The target is a bacterial uracil-DNA glycosylase-like domain-containing protein.

Target sequence: MDKQFVSNNTIVTKMLKDPAIMAVAGNVGLVPSEGRIGAKVMFVGESPTKLNTELGRPFMGMGGSILNSILADSGLKRDDVYITNVVRWLVSEDPKDFKTAAEVCRKYLLEEIKMVRPRIIIALGKKPFEALTQKPINLRQDHGKVVTVEGYPVLATYHPNGLRYVRGGRRVVVGDILNSYQPS

Starting nanobody, numbered sequentially along the chain: QVQLQESGGGLVQPGGSLTLSCAASGYTDDTFAIGWFRQAPGKENEGVAAIDWSDGSTTYADSVKGRFTISRDNAKDTVYLRMNSLKPEDTAIYYCASIRINYRTYTRRLYWGQGTQVTVSS

Predicted complex (target, then binder):
């Protein structure tokens, strides 16, 4: 019997109707979140890949495989966590495009956080951390840092796709998670 | 295919009012909404307001809420944007667009009009 993932389309359904999102995203498909309301740990990436868009799921392919390894090594199951992105569509390589998209998406990300009520939010990378907290960060110095947003702790760590340039690899991310959250 | 023609743009003083019209023809069964969008010189395209084609519900950008009203003439396929308390920063080319939503793929298709210029200056 195949396990089915739990898609959460509540936020993207609202975004589809928002003219501010329409103006920035245009015709690009939105990618829903994955996980249940009440999950204790929420992971926030930056934006979907082309494959994520084709599959309608966040963190698939190589980045997803690395995230799944991080979850296993942290004592977490993908079925028990909530996974989302700051931006719900594939953005261009132009850095201004991510900044513009993150600005119109932030209210929806905050709404999603309040809907899920996680005990901790794991910001996977500089872009998600800065978009969510509106504070700059240098991950080489400050990975593992926790900042409160709207009463929710936000942990800064590396994005799975960038780990090939990080000494220690995914173990750095696992360490950051376990120092800040102990599964019960 | 849907065809859209905007009208009603012009020059107006700050604090003034203006009403834009979007005459639309060729609607399909999958038209979700008609929306107004604007682009000021040197700025990104901005969504202003939308009206749901089936139930008439409206959505507004925060920047225009309380000042702009989108409405639909039920007897004509015309959508209006009434703009009150206009400010210089409302200066832009205003476009209407037909919006189609595919809820299975979470995609939209926007079909744009030609645009109408609104200039707010003292």
């Amino acid at each position: 019997m195949d396990k089915q993932f739990v898609s959460n389309n509540t936020i993207v359904t609202k975004m589809l109707k928002d003219p501010a999102i329409m103006a920035v995203a245009g015709n690009v498909g939105l990618v829903p979140s994955e996980g249940r309301i009440g999950a204790k740990v929420m992971f926030v990436g930056e934006s979907p890949t082309k494959l994520n868009t084709e599959l309608g799921r966040p963190f698939m392919g190589m980045g997803g495989s690395i995230l799944n390894s991080i979850l296993a090594d942290s004592g977490l199951k993908r079925d028990d966590v909530y996974i989302t992105n700051v931006v719900r569509w594939l953005v261009s390589e132009d850095p201004k495009d991510f900044k513009t998209a993150a600005e119109v998406c932030r209210k929806y990300l905050l709404e999603e956080i309040k809907m899920v009520r996680p005990r901790i939010i794991i910001a996977l990378g500089k872009k998600p951390f800065e978009a969510l907290t509106q504070k700059p960060i240098n991950l080489r110095q400050d990975h593992g840092k926790v900042v409160t947003v709207e009463g929710y702790p936000v942990l800064a760590t590396y994005h799975p796709n960038g780990l090939r340039y990080v000494r220690g690899g995914r173990r750095v991310v696992v360490g950051d998670i376990l120092n800040s959250y102990q599964p019960s | 295919q849907v065809q859209l023609q905007e009208s009603g743009g012009g020059l107006v003083q700050p604090g003034g009012s203006l009403t834009l019209s979007c005459a639309a023809s060729g609607y399909t069964d999958d038209t979700f909404a008609i929306g107004w969008f604007r682009q000021a010189p040197g700025k990104e395209n901005e969504g202003v307001a939308a009206i749901d084609w089936s139930d008439g519900s409206t959505t507004y950008a925060d920047s225009v809420k309380g000042r702009f009203t989108i409405s639909r003439d039920n007897a004509k396929d015309t959508v209006y944007l009434r703009m009150n308390s206009l400010k210089p920063e409302d200066t832009a080319i205003y476009y209407c667009a037909s919006i189609r939503i595919n809820y299975r793929t979470y995609t939209r298709r926007l079909y744009w009009g030609q645009g109408t210029q609104v200039t707010v200056s003292s």

All structures and binding effects described here come from computation, and none has been measured.

The first candidate carries Y103N in the nanobody's CDR3, where the tyrosine lies against T13, L16 and K17 on a target helix. Computed binding is essentially unchanged, so the starting design remains the parent. The asparagine only grazes target T13 and L16, while binder R108 gains contacts with target V28 and a hydrogen bond to the backbone of L16. Either the ring contributes little or these gains offset its loss.

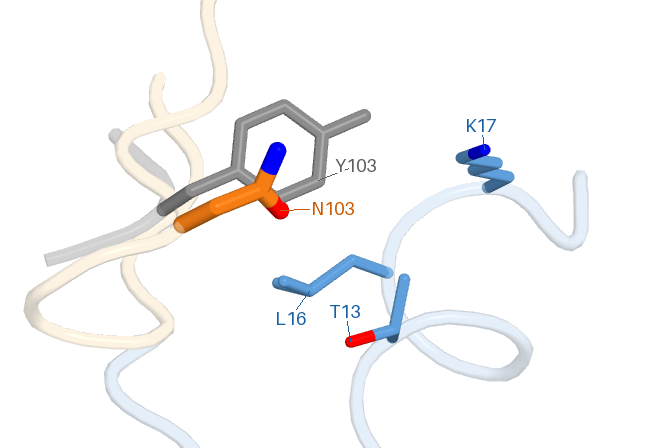
Y103N beside target T13, L16 and K17, with the old side chain in gray, the new one in orange and target residues in blue. Dashes in these pictures mark polar contacts in a single prediction; the discussion ignores those that don't recur across predictions.

I101L, also in CDR3, alters a residue that rests on target L16. Predicted affinity holds level, and the mutation is not kept. The leucine reaches the same target residue, and elsewhere binder N45 picks up target A23 as binder Y106 loses L16. The two isomers probably offer this hydrophobic spot much the same surface.

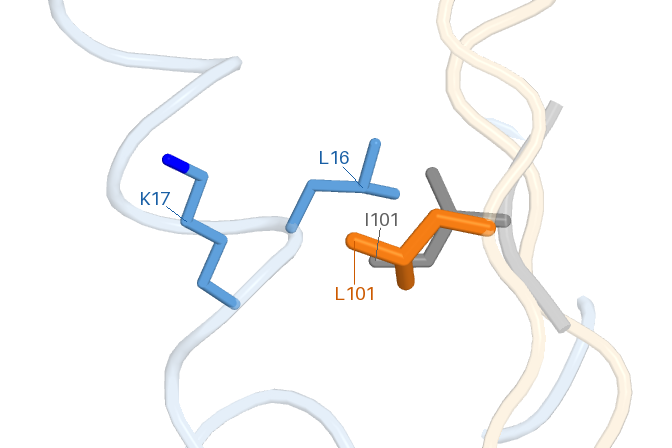
I101L with target L16 and K17.

In CDR2, A50V replaces an alanine that only just reaches target P19. The candidate comes out ahead in the prediction and becomes the parent. The valine sits against both P19 and M22 of the target. Its extra methyl groups likely fill space beside these nonpolar side chains that alanine left open.

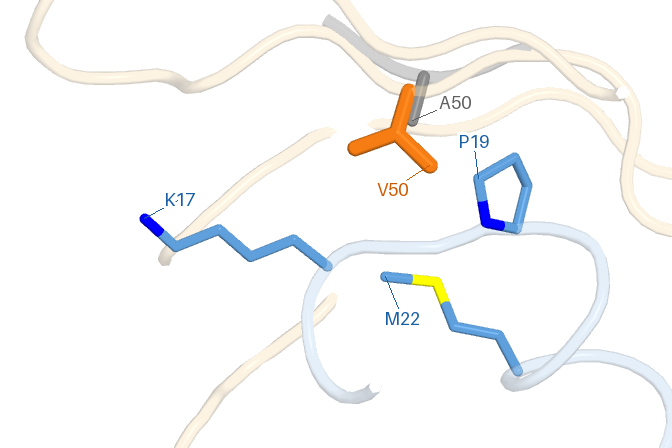
A50V with target K17, P19 and M22.

T59Y puts an aromatic ring in place of a CDR2 threonine that leans on target P19. Computed binding stays about where it was, and the parent is retained. The tyrosine contacts target K17 instead of P19, apparently trading one contact for another of similar worth.

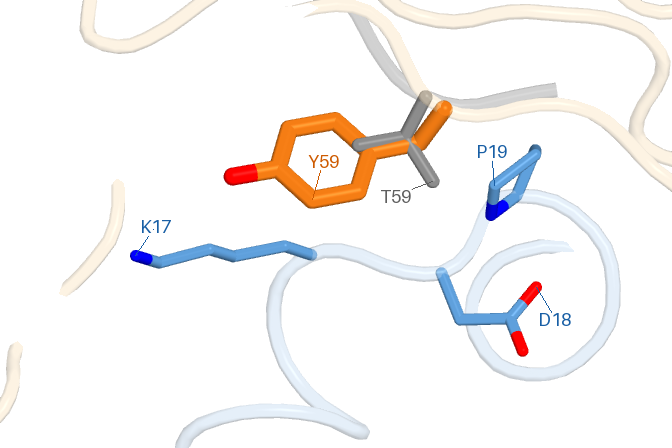
T59Y with target K17, D18 and P19.

Y103L/R108S changes two CDR3 residues: the tyrosine covering target T13, L16 and K17, and an arginine lying across target L16 and M22. The prediction does not separate this candidate from the parent, and neither mutation is kept. L103 makes only glancing contact with T13 and L16. S108 gives up the arginine's packing, but its backbone hydrogen bonds to that of target V28. Neither large side chain seems essential, although the pair could hide opposing effects.

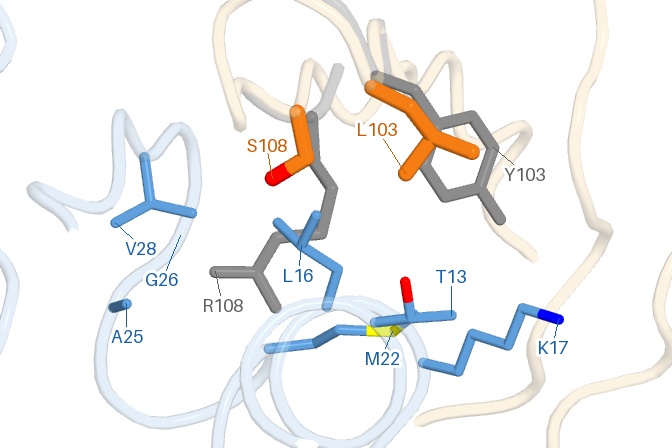
Y103L/R108S with target T13, L16, K17, M22, A25, G26 and V28.

Y103N is next tried on the parent containing V50, again removing the ring from target T13, L16 and K17. Predicted affinity neither rises nor falls appreciably, and Y103 stays. The asparagine brushes T13 and L16 as before, and this time binder R108 gains a hydrogen bond to the backbone of target A25. Taken together, the variants at 103 suggest that its packing is dispensable.

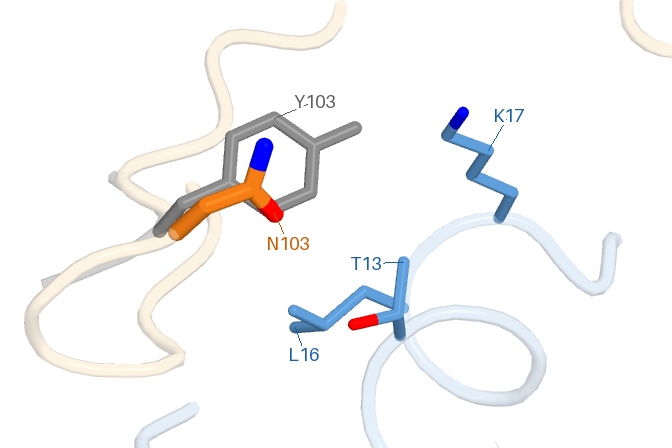
Y103N in the V50 background, with target T13, L16 and K17.

V50A/L110A shortens the valine on target P19 and M22, along with a CDR3 leucine whose backbone hydrogen bonds to target N27. Computed binding goes down, and the candidate is dropped. A50 has no lasting contact with the target, and A110 scarcely reaches N27. Undoing the earlier valine gain could explain the decline, so the share due to L110A is unknown.

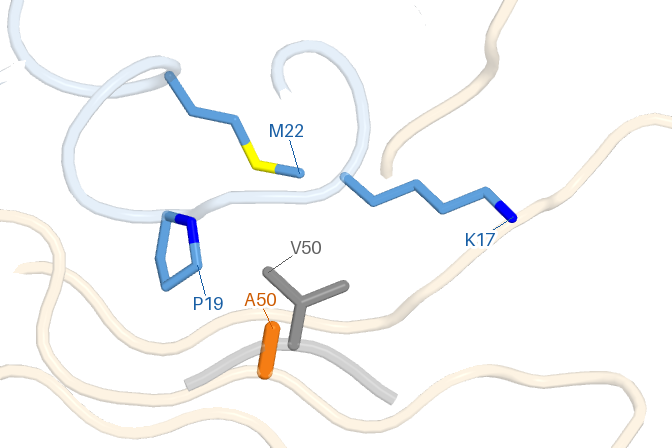
The V50A mutation of V50A/L110A, with target K17, P19 and M22.

L110W, on its own, changes the same leucine that bonds through its backbone to target N27. This candidate is predicted to bind more weakly than the parent and is set aside. The tryptophan reaches target M22, but the N27 bond is gone and the interface shifts. Binder I99 loses target M22 and binder Y103 loses L16, while binder F32 gains target T13 and L16 and binder V50 gains K17. The rigid indole may be too bulky to fit without displacing the nanobody.

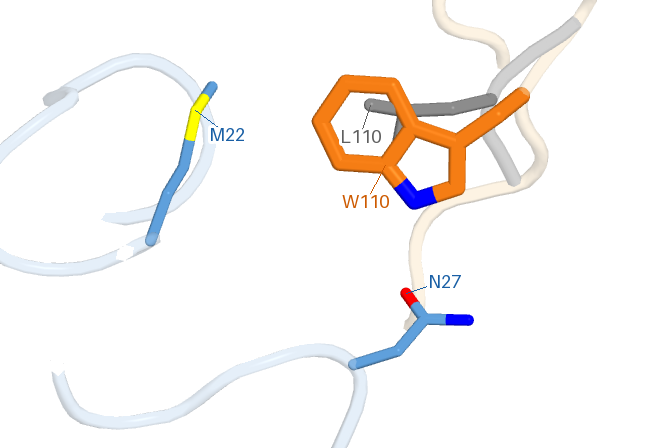
L110W with target M22 and N27, the old binder superimposed on the new pose.

L110M offers another replacement for that leucine beside target N27. Predicted affinity rises, and this candidate takes over as parent. The methionine preserves the backbone hydrogen bond to N27 and adds packing against target M22 and G26. A slim, flexible side chain can plausibly reach the surface where the target's helix meets its loop without the disturbance seen with tryptophan.

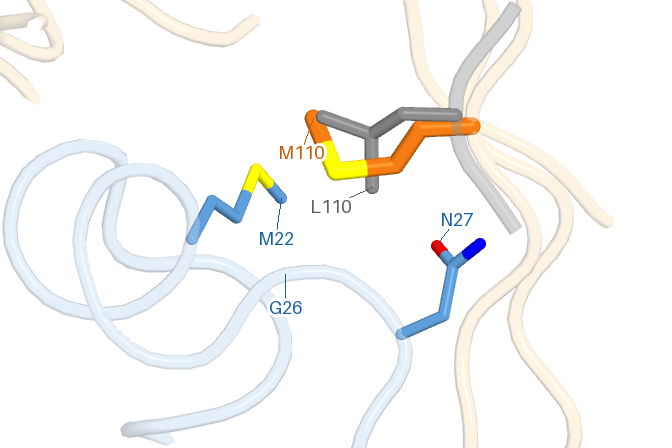
L110M with target M22, G26 and N27.

Next door in CDR3, R109K swaps an arginine that has only marginal contact with target N27. The prediction shows no real difference, so R109 remains. Lysine is just as peripheral, though binder F32 gains contact with target K17. A neutral result is reasonable when the charge is conserved and the side chain is little engaged.

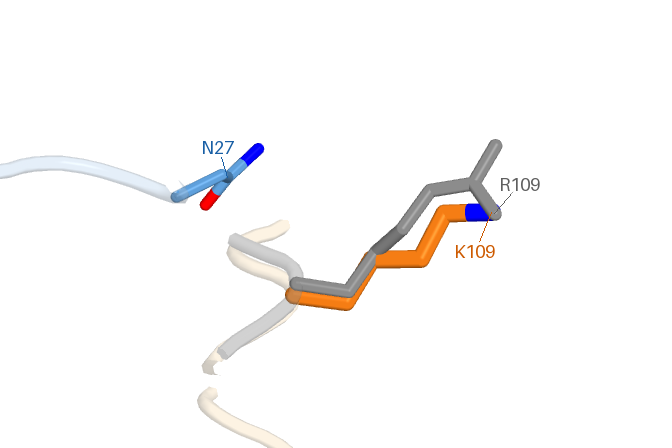
R109K with target N27.

T59S removes a methyl group from the threonine, which in this parent touches target D18 and P19. Computed binding is about the same, and the parent stands. The serine only skims target K17 and P19. Binder F32 gains contact with K17, while binder D52 loses a salt bridge to it. The threonine's packing appears to be worth little, unless the changes around K17 mask its value.

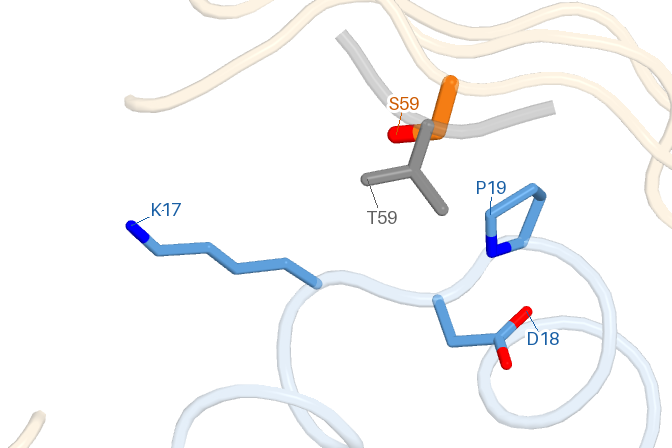
T59S with target K17, D18 and P19.

T59R/M110A replaces both the threonine on target D18 and P19 and the methionine that lies on target M22 and G26 and bonds to N27. The candidate comes out far behind in the prediction and is discarded. R59 makes only faint contact with target K17, D18 and P19. A110 retains the backbone bond but none of the packing, and binder R109 settles against target N27. Losing the methionine's nonpolar contact is a likely cost, and a positive charge near K17 may be another, but the two mutations cannot be judged separately.

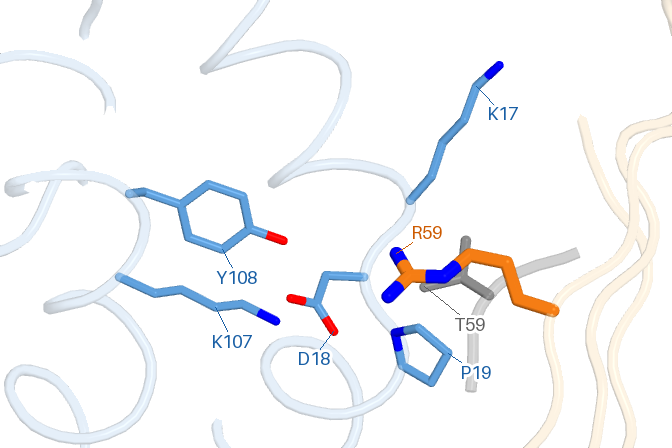
The T59R mutation of T59R/M110A, with target K17, D18, P19, K107 and Y108.

T59Y returns, now on the parent containing M110, in place of the threonine touching target D18 and P19. Predicted affinity shows no clear movement, and the threonine is kept. The ring again lies against target K17 instead. With serine and tyrosine both tolerated, size alone seems to matter little at this position.

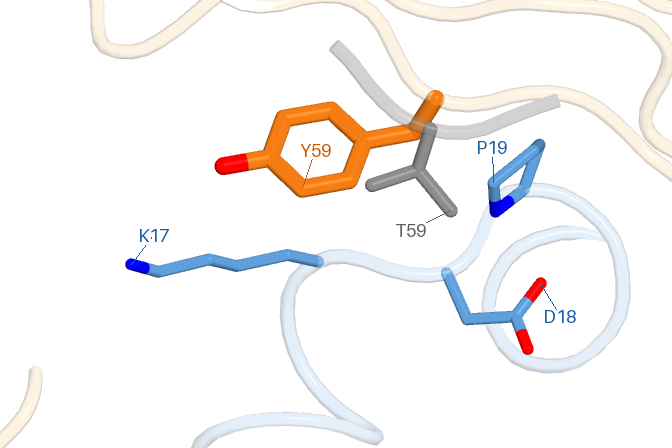
T59Y in the M110 background, with target K17, D18 and P19.

R108L exchanges the CDR3 arginine that spans target L16 and M22 and hydrogen bonds to the backbone of target G26. Computed binding goes up, making this candidate the parent. The leucine keeps contact with M22, and its backbone pairs with that of target V28. Elsewhere, binder F32 gains target K17 and binder R109 gains N27, while binder V50 loses M22 and binder D52 loses its salt bridge to K17. Leucine probably suits this nonpolar patch because it packs without partly burying a charge. The V28 bond alone is a weaker explanation, since serine also formed it in Y103L/R108S with no net gain.

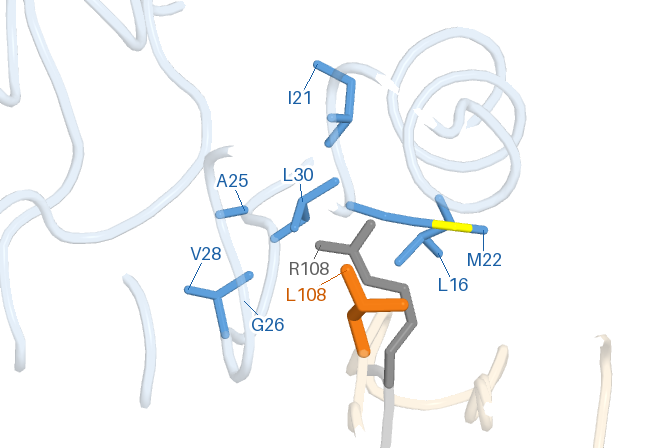
R108L with target L16, I21, M22, A25, G26, V28 and L30.

D52F/T59P alters two CDR2 residues, an aspartate that now has no consistent target contact and the threonine on target P19. The pair is predicted to bind more tightly, and both mutations pass into the parent. F52 lies against target K17 and M22, while P59 maintains the contact with P19. Binder V50 regains M22, binder D55 forms a salt bridge with K17, and binder F32 loses K17. The phenyl ring may extend the hydrophobic cover over M22 and the lysine's aliphatic stem, and proline may stiffen the backbone. Neither is tested alone, so the gain belongs to the pair.

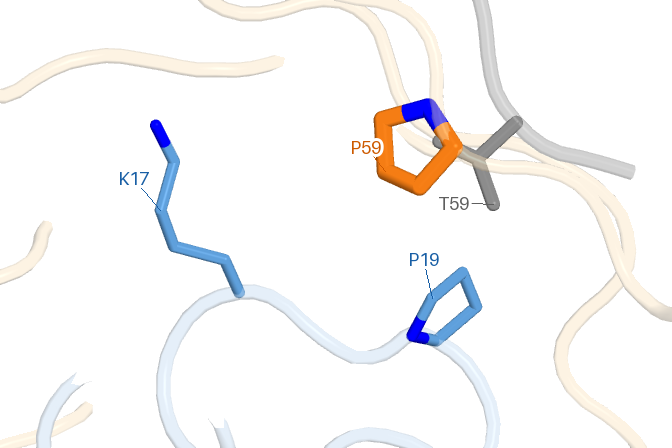
The T59P mutation of D52F/T59P, with target K17 and P19.

R109Y replaces the CDR3 arginine, here in only light contact with target N27 and V28. The candidate comes out level with the parent in the prediction and is not adopted. The tyrosine hardly engages N27, while binder T107 gains contact with target G29. As with lysine, the side chain seems to have too little hold on the target for its identity to matter.

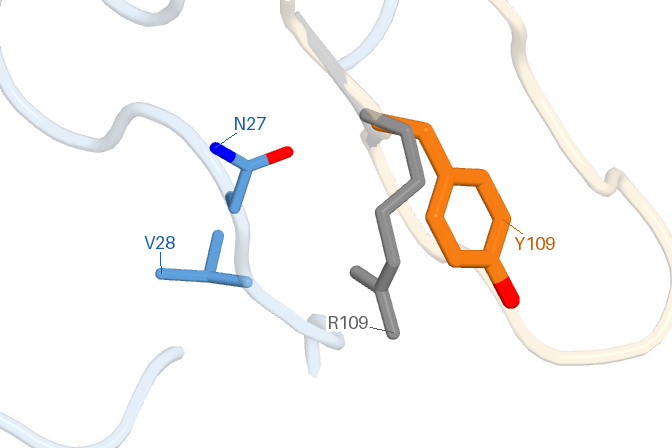
R109Y with target N27 and V28.

The best design overall carries A50V/D52F/T59P/R108L/L110M. It is predicted to bind far more tightly than the starting nanobody, and its interface is modelled with confidence.

Final sequence: QVQLQESGGGLVQPGGSLTLSCAASGYTDDTFAIGWFRQAPGKENEGVAVIFWSDGSTPYADSVKGRFTISRDNAKDTVYLRMNSLKPEDTAIYYCASIRINYRTYTLRMYWGQGTQVTVSS

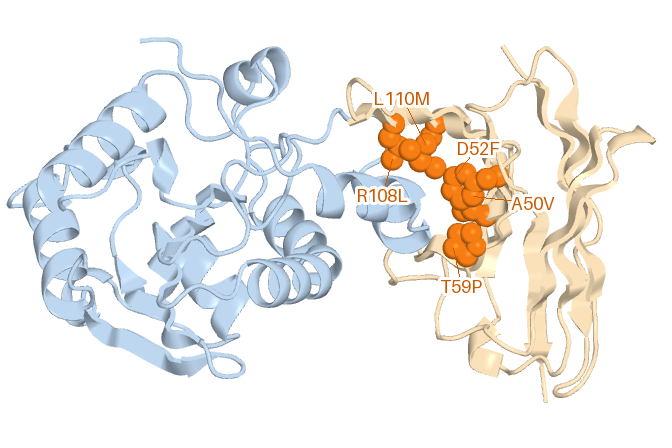
The final complex, with the target in pale blue, the binder in pale orange and side chains that differ from the start as orange spheres.

The predictions favor a binder that surrounds target M22 and its neighbours L16, P19 and A23 with nonpolar side chains. The clearest preferences in the binder are valine over alanine at 50, leucine over arginine at 108, and flexible methionine over leucine at 110. F52 and P59 are favored as a pair, with D55 supplying a negative charge for target K17. Binder F37 and I99 complete the cover on M22, and either isoleucine or leucine serves at 101 against L16.

The modelled interface also relies on backbone hydrogen bonds from binder positions 106, 108 and 110 to target L30, V28 and N27, respectively. Binder Y106 additionally hydrogen bonds to target N9 and packs on V12, L16, L30 and P32, so it looks worth preserving, although it is never mutated here. Binder positions 103 and 109 tolerate the replacements tried, as does 59 for serine and tyrosine. The predictions argue against tryptophan at 110, and against alanine there in combination with either alanine at 50 or arginine at 59.